Engineer: The target is a DUF6894 domain-containing protein from Bradyrhizobium: MTRYFFQITNGAPHDDDVGEELQDDHAAWVCAKRLARDIEDSLHPNGNWQVEVHDASGPVCVLRIQSKMLR

The starting antibody Fv, numbered sequentially along each chain, is: VH: QVQLVQSGAEVKKPGSSVKVSCKASGYGSTLFSINWVRQAPGQGLEYLGIILPFFGITNYNEKFKGRVTITADKSTSTAYMELSSLRSEDTAVYYCARRGYIDPDTDEEDWVWGQGTMVTVSS VL: DVVMTQSPLSLPVTLGQPASISCRSSQSLVNSSGGTRLYWFQQRPGQSPRRLIYQASNRASGVPDRFSGSGSGTDFTLKISRVEAEDVGVYYCMQQRFGQMTFGQGTKLEIK

Analyst: Every structure and outcome here is a computed prediction, not a measurement.

Engineer: Heavy-chain F32 rests against target R34 and D38. What does F32R do?

Analyst: Computed binding goes down. The arginine forms a salt bridge with target E20, but the pose shifts and heavy-chain S33 loses its backbone hydrogen bond to target D38. The new charge pair probably cannot make up for that disruption.

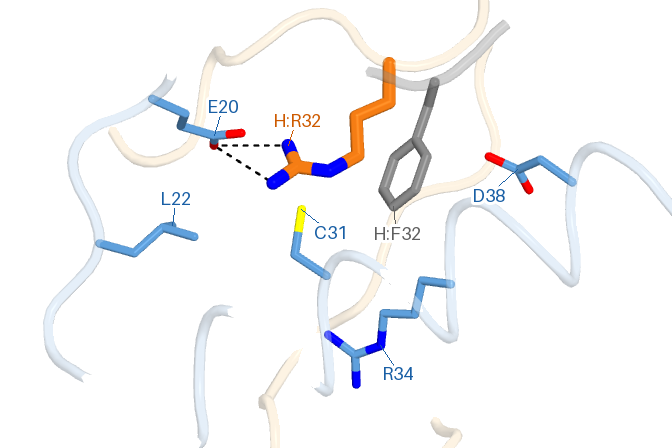
Heavy-chain F32R, with the old side chain gray, the new one orange, and target residues including E20, R34 and D38 blue. Here and below, any dashes link polar atoms that lie close in one sampled model; the discussion ignores those that don't recur across predictions.

Engineer: Heavy-chain T30 hydrogen-bonds to target E20. What about T30K?

Analyst: Predicted binding is essentially unchanged, so the starting design stays. Lysine trades the hydrogen bond for contact with target V18, apparently an even exchange.

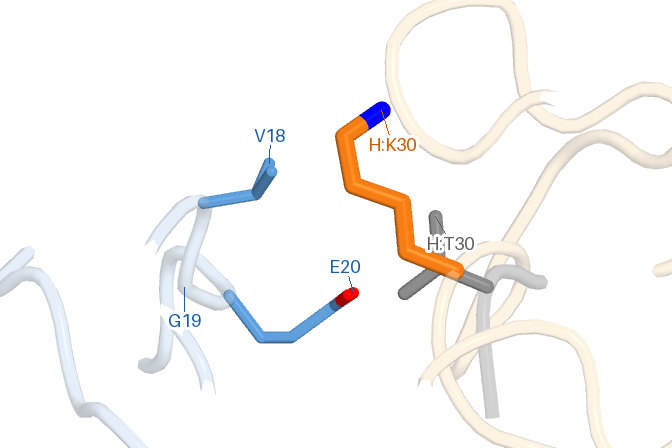
Heavy-chain T30K beside target V18, G19 and E20.

Engineer: Heavy-chain I50 only grazes target S42. How does I50P fare?

Analyst: It is expected to be a much stronger binder and becomes the best design so far. Proline sits against target S42, whose backbone gains a hydrogen bond from heavy-chain N59, and heavy-chain L52 reaches target I39. The compact ring may let this surface settle closer to the target helix.

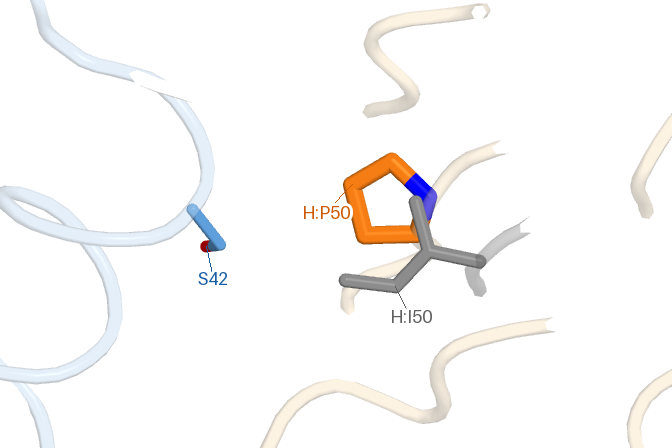
Heavy-chain I50P beside target S42.

Engineer: Heavy-chain P104 now lightly brushes target H26, V30 and R34. And P104F?

Analyst: Computed binding holds about level, and the swap is not kept. Phenylalanine meets target L22 and A27, while heavy-chain T30 loses its hydrogen bond to target E20. Gains and losses may cancel.

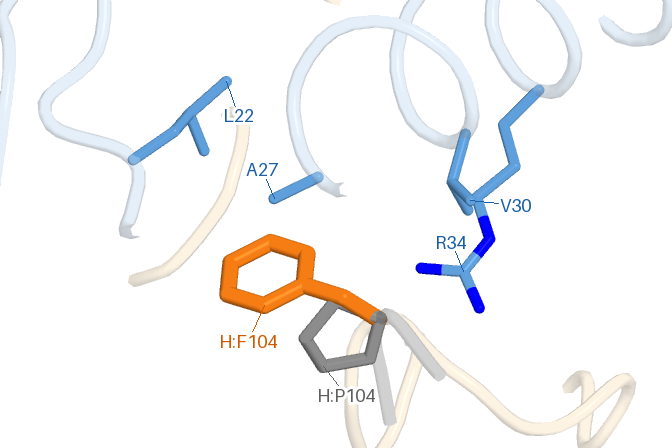
Heavy-chain P104F with target L22, A27, V30 and R34.

Engineer: Heavy-chain L31 touches target F6 and E20, and heavy-chain P50 touches target S42. What happens with L31F/P50I?

Analyst: Computed binding drops sharply. Phenylalanine keeps the leucine's partners, but isoleucine has no stable contact, and heavy-chain N59 loses its bond to target S42. Undoing the proline is a plausible cause, though both swaps could contribute.

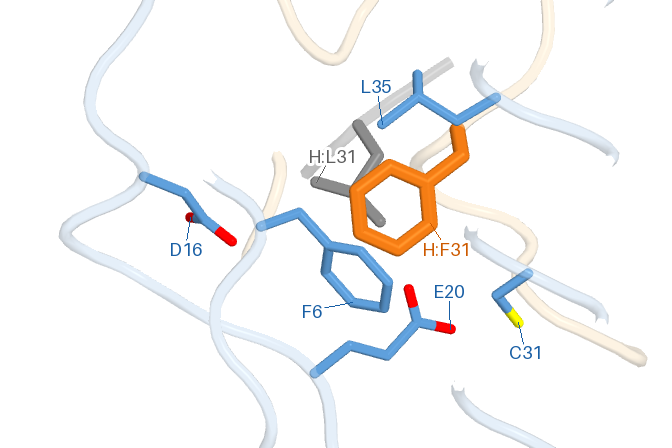
Heavy-chain L31F with target F6, E20, C31 and L35.

Engineer: Heavy-chain S33 hydrogen-bonds to target D38, while light-chain G35 has no consistent partner. What about heavy-chain S33F/light-chain G35H?

Analyst: Computed binding goes up, and both swaps carry forward. The phenylalanine lies across target D38, I39, S42 and L43, and the histidine hydrogen-bonds to target R37. Covering that partly nonpolar surface may outweigh the serine's lost bonds, but neither swap can be credited alone.

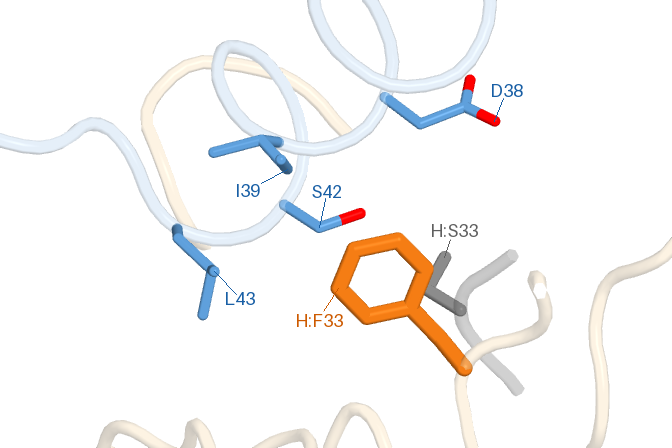
Heavy-chain S33F with target D38, I39, S42 and L43.

Engineer: Light-chain G99 shares a backbone-to-backbone hydrogen bond with target D41. How does G99Y compare?

Analyst: This design is expected to be a far weaker binder. Tyrosine keeps that bond and adds contacts with target S42, L43 and P45, yet light-chain N31 and H35 both let go of target R37. The added bulk probably displaces the neighboring loop.

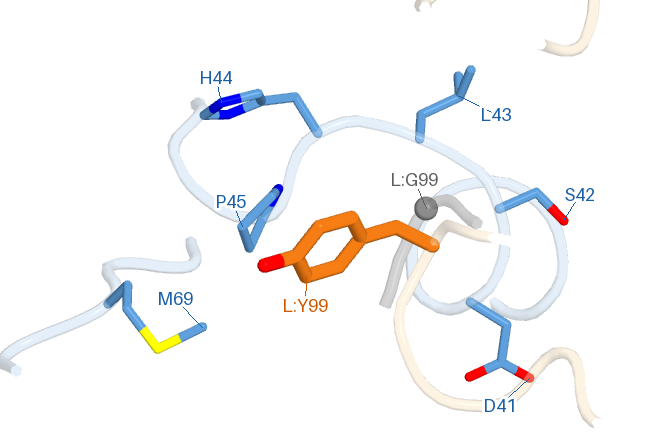
Light-chain G99Y with target D41, S42, L43 and P45.

Engineer: In the best design so far, heavy-chain T30 hydrogen-bonds to target D16 and E20 and touches V18. What does T30D do?

Analyst: Computed binding falls steeply. Aspartate finds no lasting contact, likely because the target's acidic residues repel it. That would fit the earlier tolerance of positively charged lysine here.

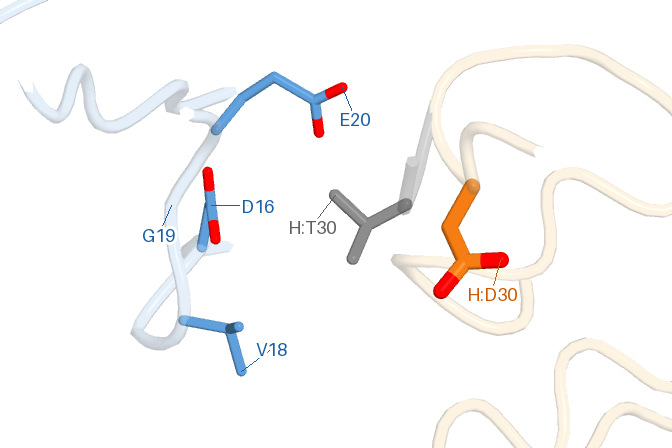
Heavy-chain T30D near target D16, V18 and E20.

Engineer: Light-chain F98 makes only glancing contact with target D41 and H44. And F98G?

Analyst: The prediction is a weaker binder. Glycine skims the same residues, so local contacts don't explain it. Elsewhere, heavy-chain R99 loses its hydrogen bond to target S42. Perhaps the phenylalanine helps hold the surrounding loops in shape.

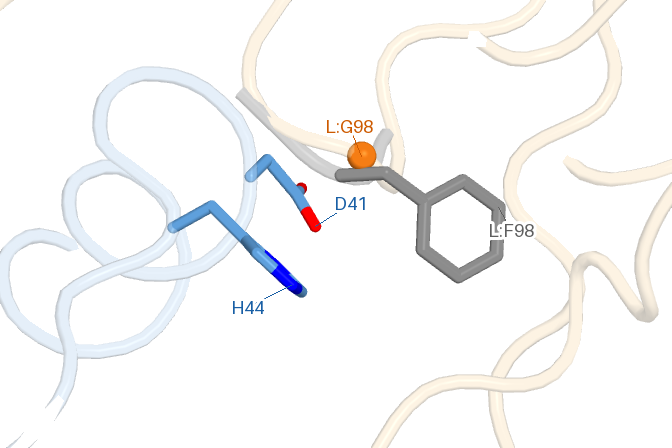
Light-chain F98G near target D41 and H44.

Engineer: Heavy-chain F54 leans on target V18. What comes of F54R?

Analyst: It is expected to be a stronger binder, making it the best design so far. Arginine still touches target V18 and adds salt bridges to D16 and E20. Its long side chain seems to preserve nonpolar contact while delivering positive charge to an acidic patch.

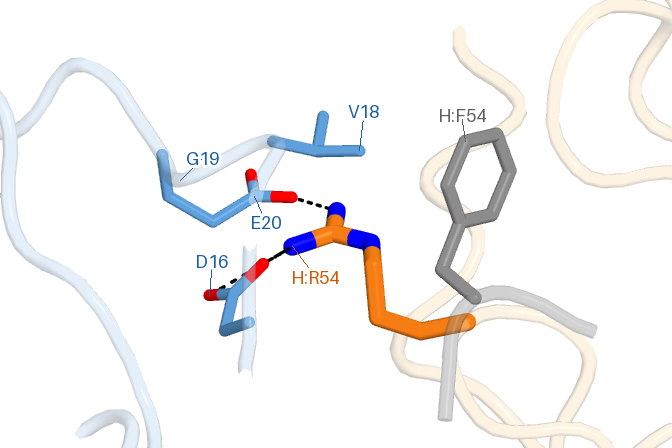
Heavy-chain F54R with target D16, V18 and E20.

Engineer: Heavy-chain L52 contacts target L35, and light-chain S33 just reaches target R37. What about heavy-chain L52K/light-chain S33W?

Analyst: Computed binding goes down a long way. Lysine still meets target L35, while tryptophan lies against target A36 and R37 and hydrogen-bonds to E40. Placing a charge in nonpolar surroundings may be costly, or the tryptophan may disturb the fit. This pair cannot separate the two.

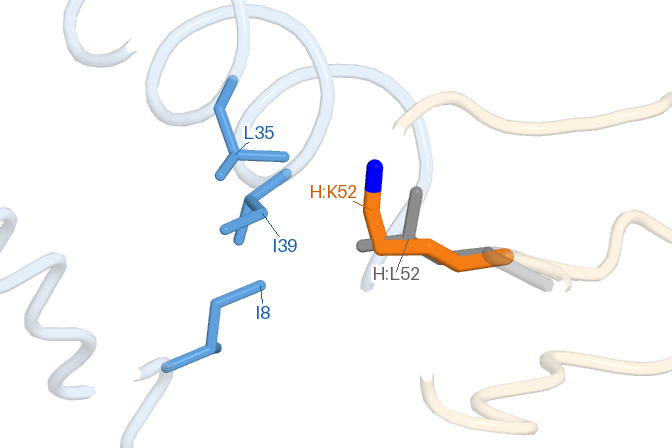
Heavy-chain L52K with target I8, L35 and I39.

Engineer: Heavy-chain F55 covers target I8, H14, D15 and D16, while heavy-chain D105 hardly meets target H26 and V30. How does F55S/D105W do?

Analyst: It is expected to be a weaker binder. Serine retains only a faint touch on target H14, and tryptophan merely brushes target H26 and R34. Losing the aromatic cover is a likely cost, although that swap is not isolated.

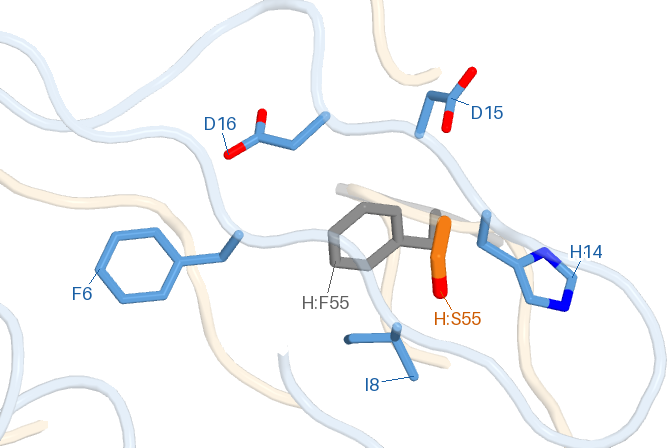
Heavy-chain F55S with target I8, H14, D15 and D16.

Engineer: Heavy-chain R54 pairs with target D16 and E20. Heavy-chain Y101 sits against target R34 and D38, hydrogen-bonding to the latter. What about R54N/Y101F?

Analyst: There is a large fall in computed binding. Asparagine hydrogen-bonds to target D16 but cannot form salt bridges. Phenylalanine, lacking the hydroxyl, keeps target R34 and loses D38. Either loss of polar contact could matter.

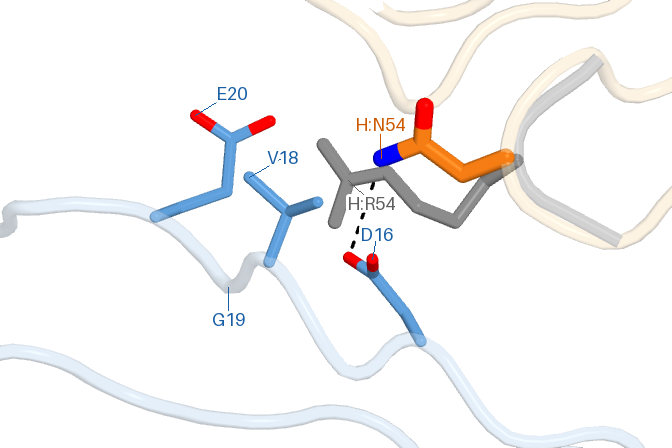
Heavy-chain R54N near target D16, V18 and E20.

Engineer: Heavy-chain R54 also touches target V18, and light-chain Q96 rests on target D41. What does heavy-chain R54L/light-chain Q96H give?

Analyst: Computed binding goes down. Leucine contacts target D16 and V18 without the salt bridges, while histidine keeps target D41 and gains a hydrogen bond to S42. This fits a preference for positive charge at heavy-chain position 54, though the histidine's share is unknown.

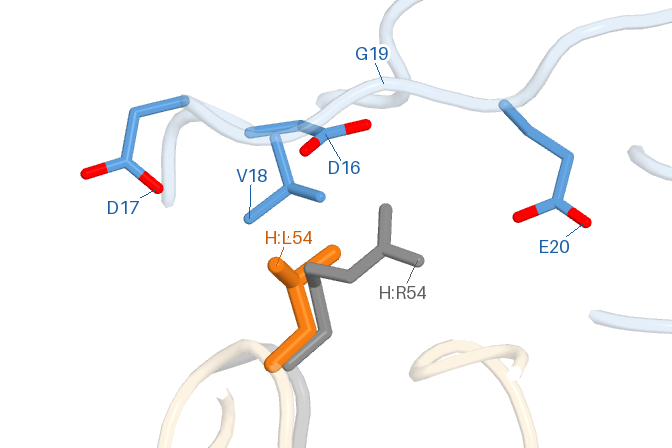
Heavy-chain R54L near target D16, D17, V18 and E20.

Engineer: Heavy-chain L31 touches target F6 and E20 and makes a backbone hydrogen bond to R34. What does L31F do alone?

Analyst: A weaker binder is expected. The ring meets target F6, C31 and L35, but the backbone bond disappears, and heavy-chain F32 and L52 lose contact with target R34 and L35, respectively. The larger side chain may crowd its neighbors.

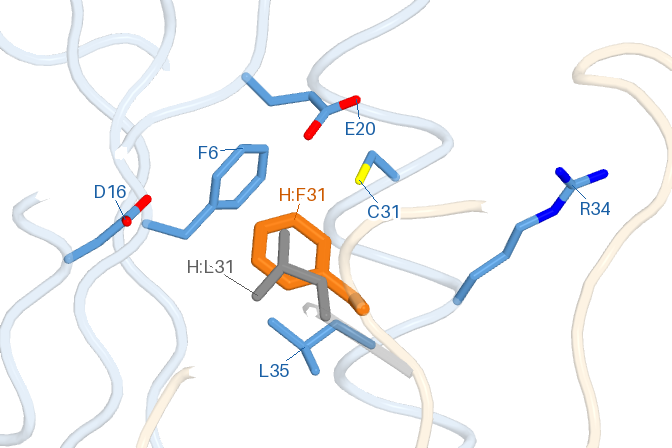
Heavy-chain L31F with target F6, C31, R34 and L35.

Engineer: Which design is best overall?

Analyst: The one with heavy-chain S33F/I50P/F54R and light-chain G35H, expected to be a much stronger binder than the start: VH: QVQLVQSGAEVKKPGSSVKVSCKASGYGSTLFFINWVRQAPGQGLEYLGPILPRFGITNYNEKFKGRVTITADKSTSTAYMELSSLRSEDTAVYYCARRGYIDPDTDEEDWVWGQGTMVTVSS VL: DVVMTQSPLSLPVTLGQPASISCRSSQSLVNSSGHTRLYWFQQRPGQSPRRLIYQASNRASGVPDRFSGSGSGTDFTLKISRVEAEDVGVYYCMQQRFGQMTFGQGTKLEIK

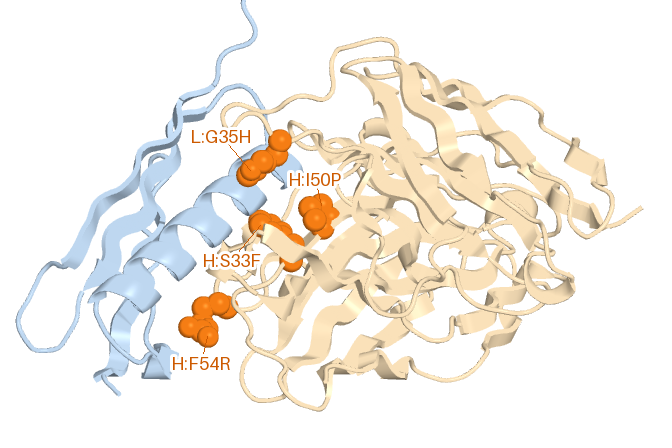
The final complex, with the target pale blue, the binder pale orange and side chains that differ from the start as orange spheres.

Engineer: What does this target want from a binder?

Analyst: The predictions favor a close fit along the target's L35 to L43 stretch, with compact proline at heavy-chain position 50. Heavy-chain F33 and L52 supply nonpolar contact there, and heavy-chain F55 covers target I8 and H14, though the evidence for these three comes from paired swaps. Leucine is preferred to phenylalanine at heavy-chain 31, and phenylalanine to arginine at heavy-chain 32.

They also favor complementary charge, most clearly heavy-chain R54 facing target D16 and E20. In the modelled interface, heavy-chain R99 pairs with target D38 and D41, heavy-chain D107 pairs with target R37, and heavy-chain Y101 hydrogen-bonds to target D38. Light-chain F98 and G99 bond to the target backbone around D41, and both are favored as they stand.

The predictions argue against an acid at heavy-chain 30, bulk at light-chain 99, glycine at light-chain 98 and, less certainly, a charge at heavy-chain 52. Extra contacts seem to offer little when they dislodge those their neighbors already make.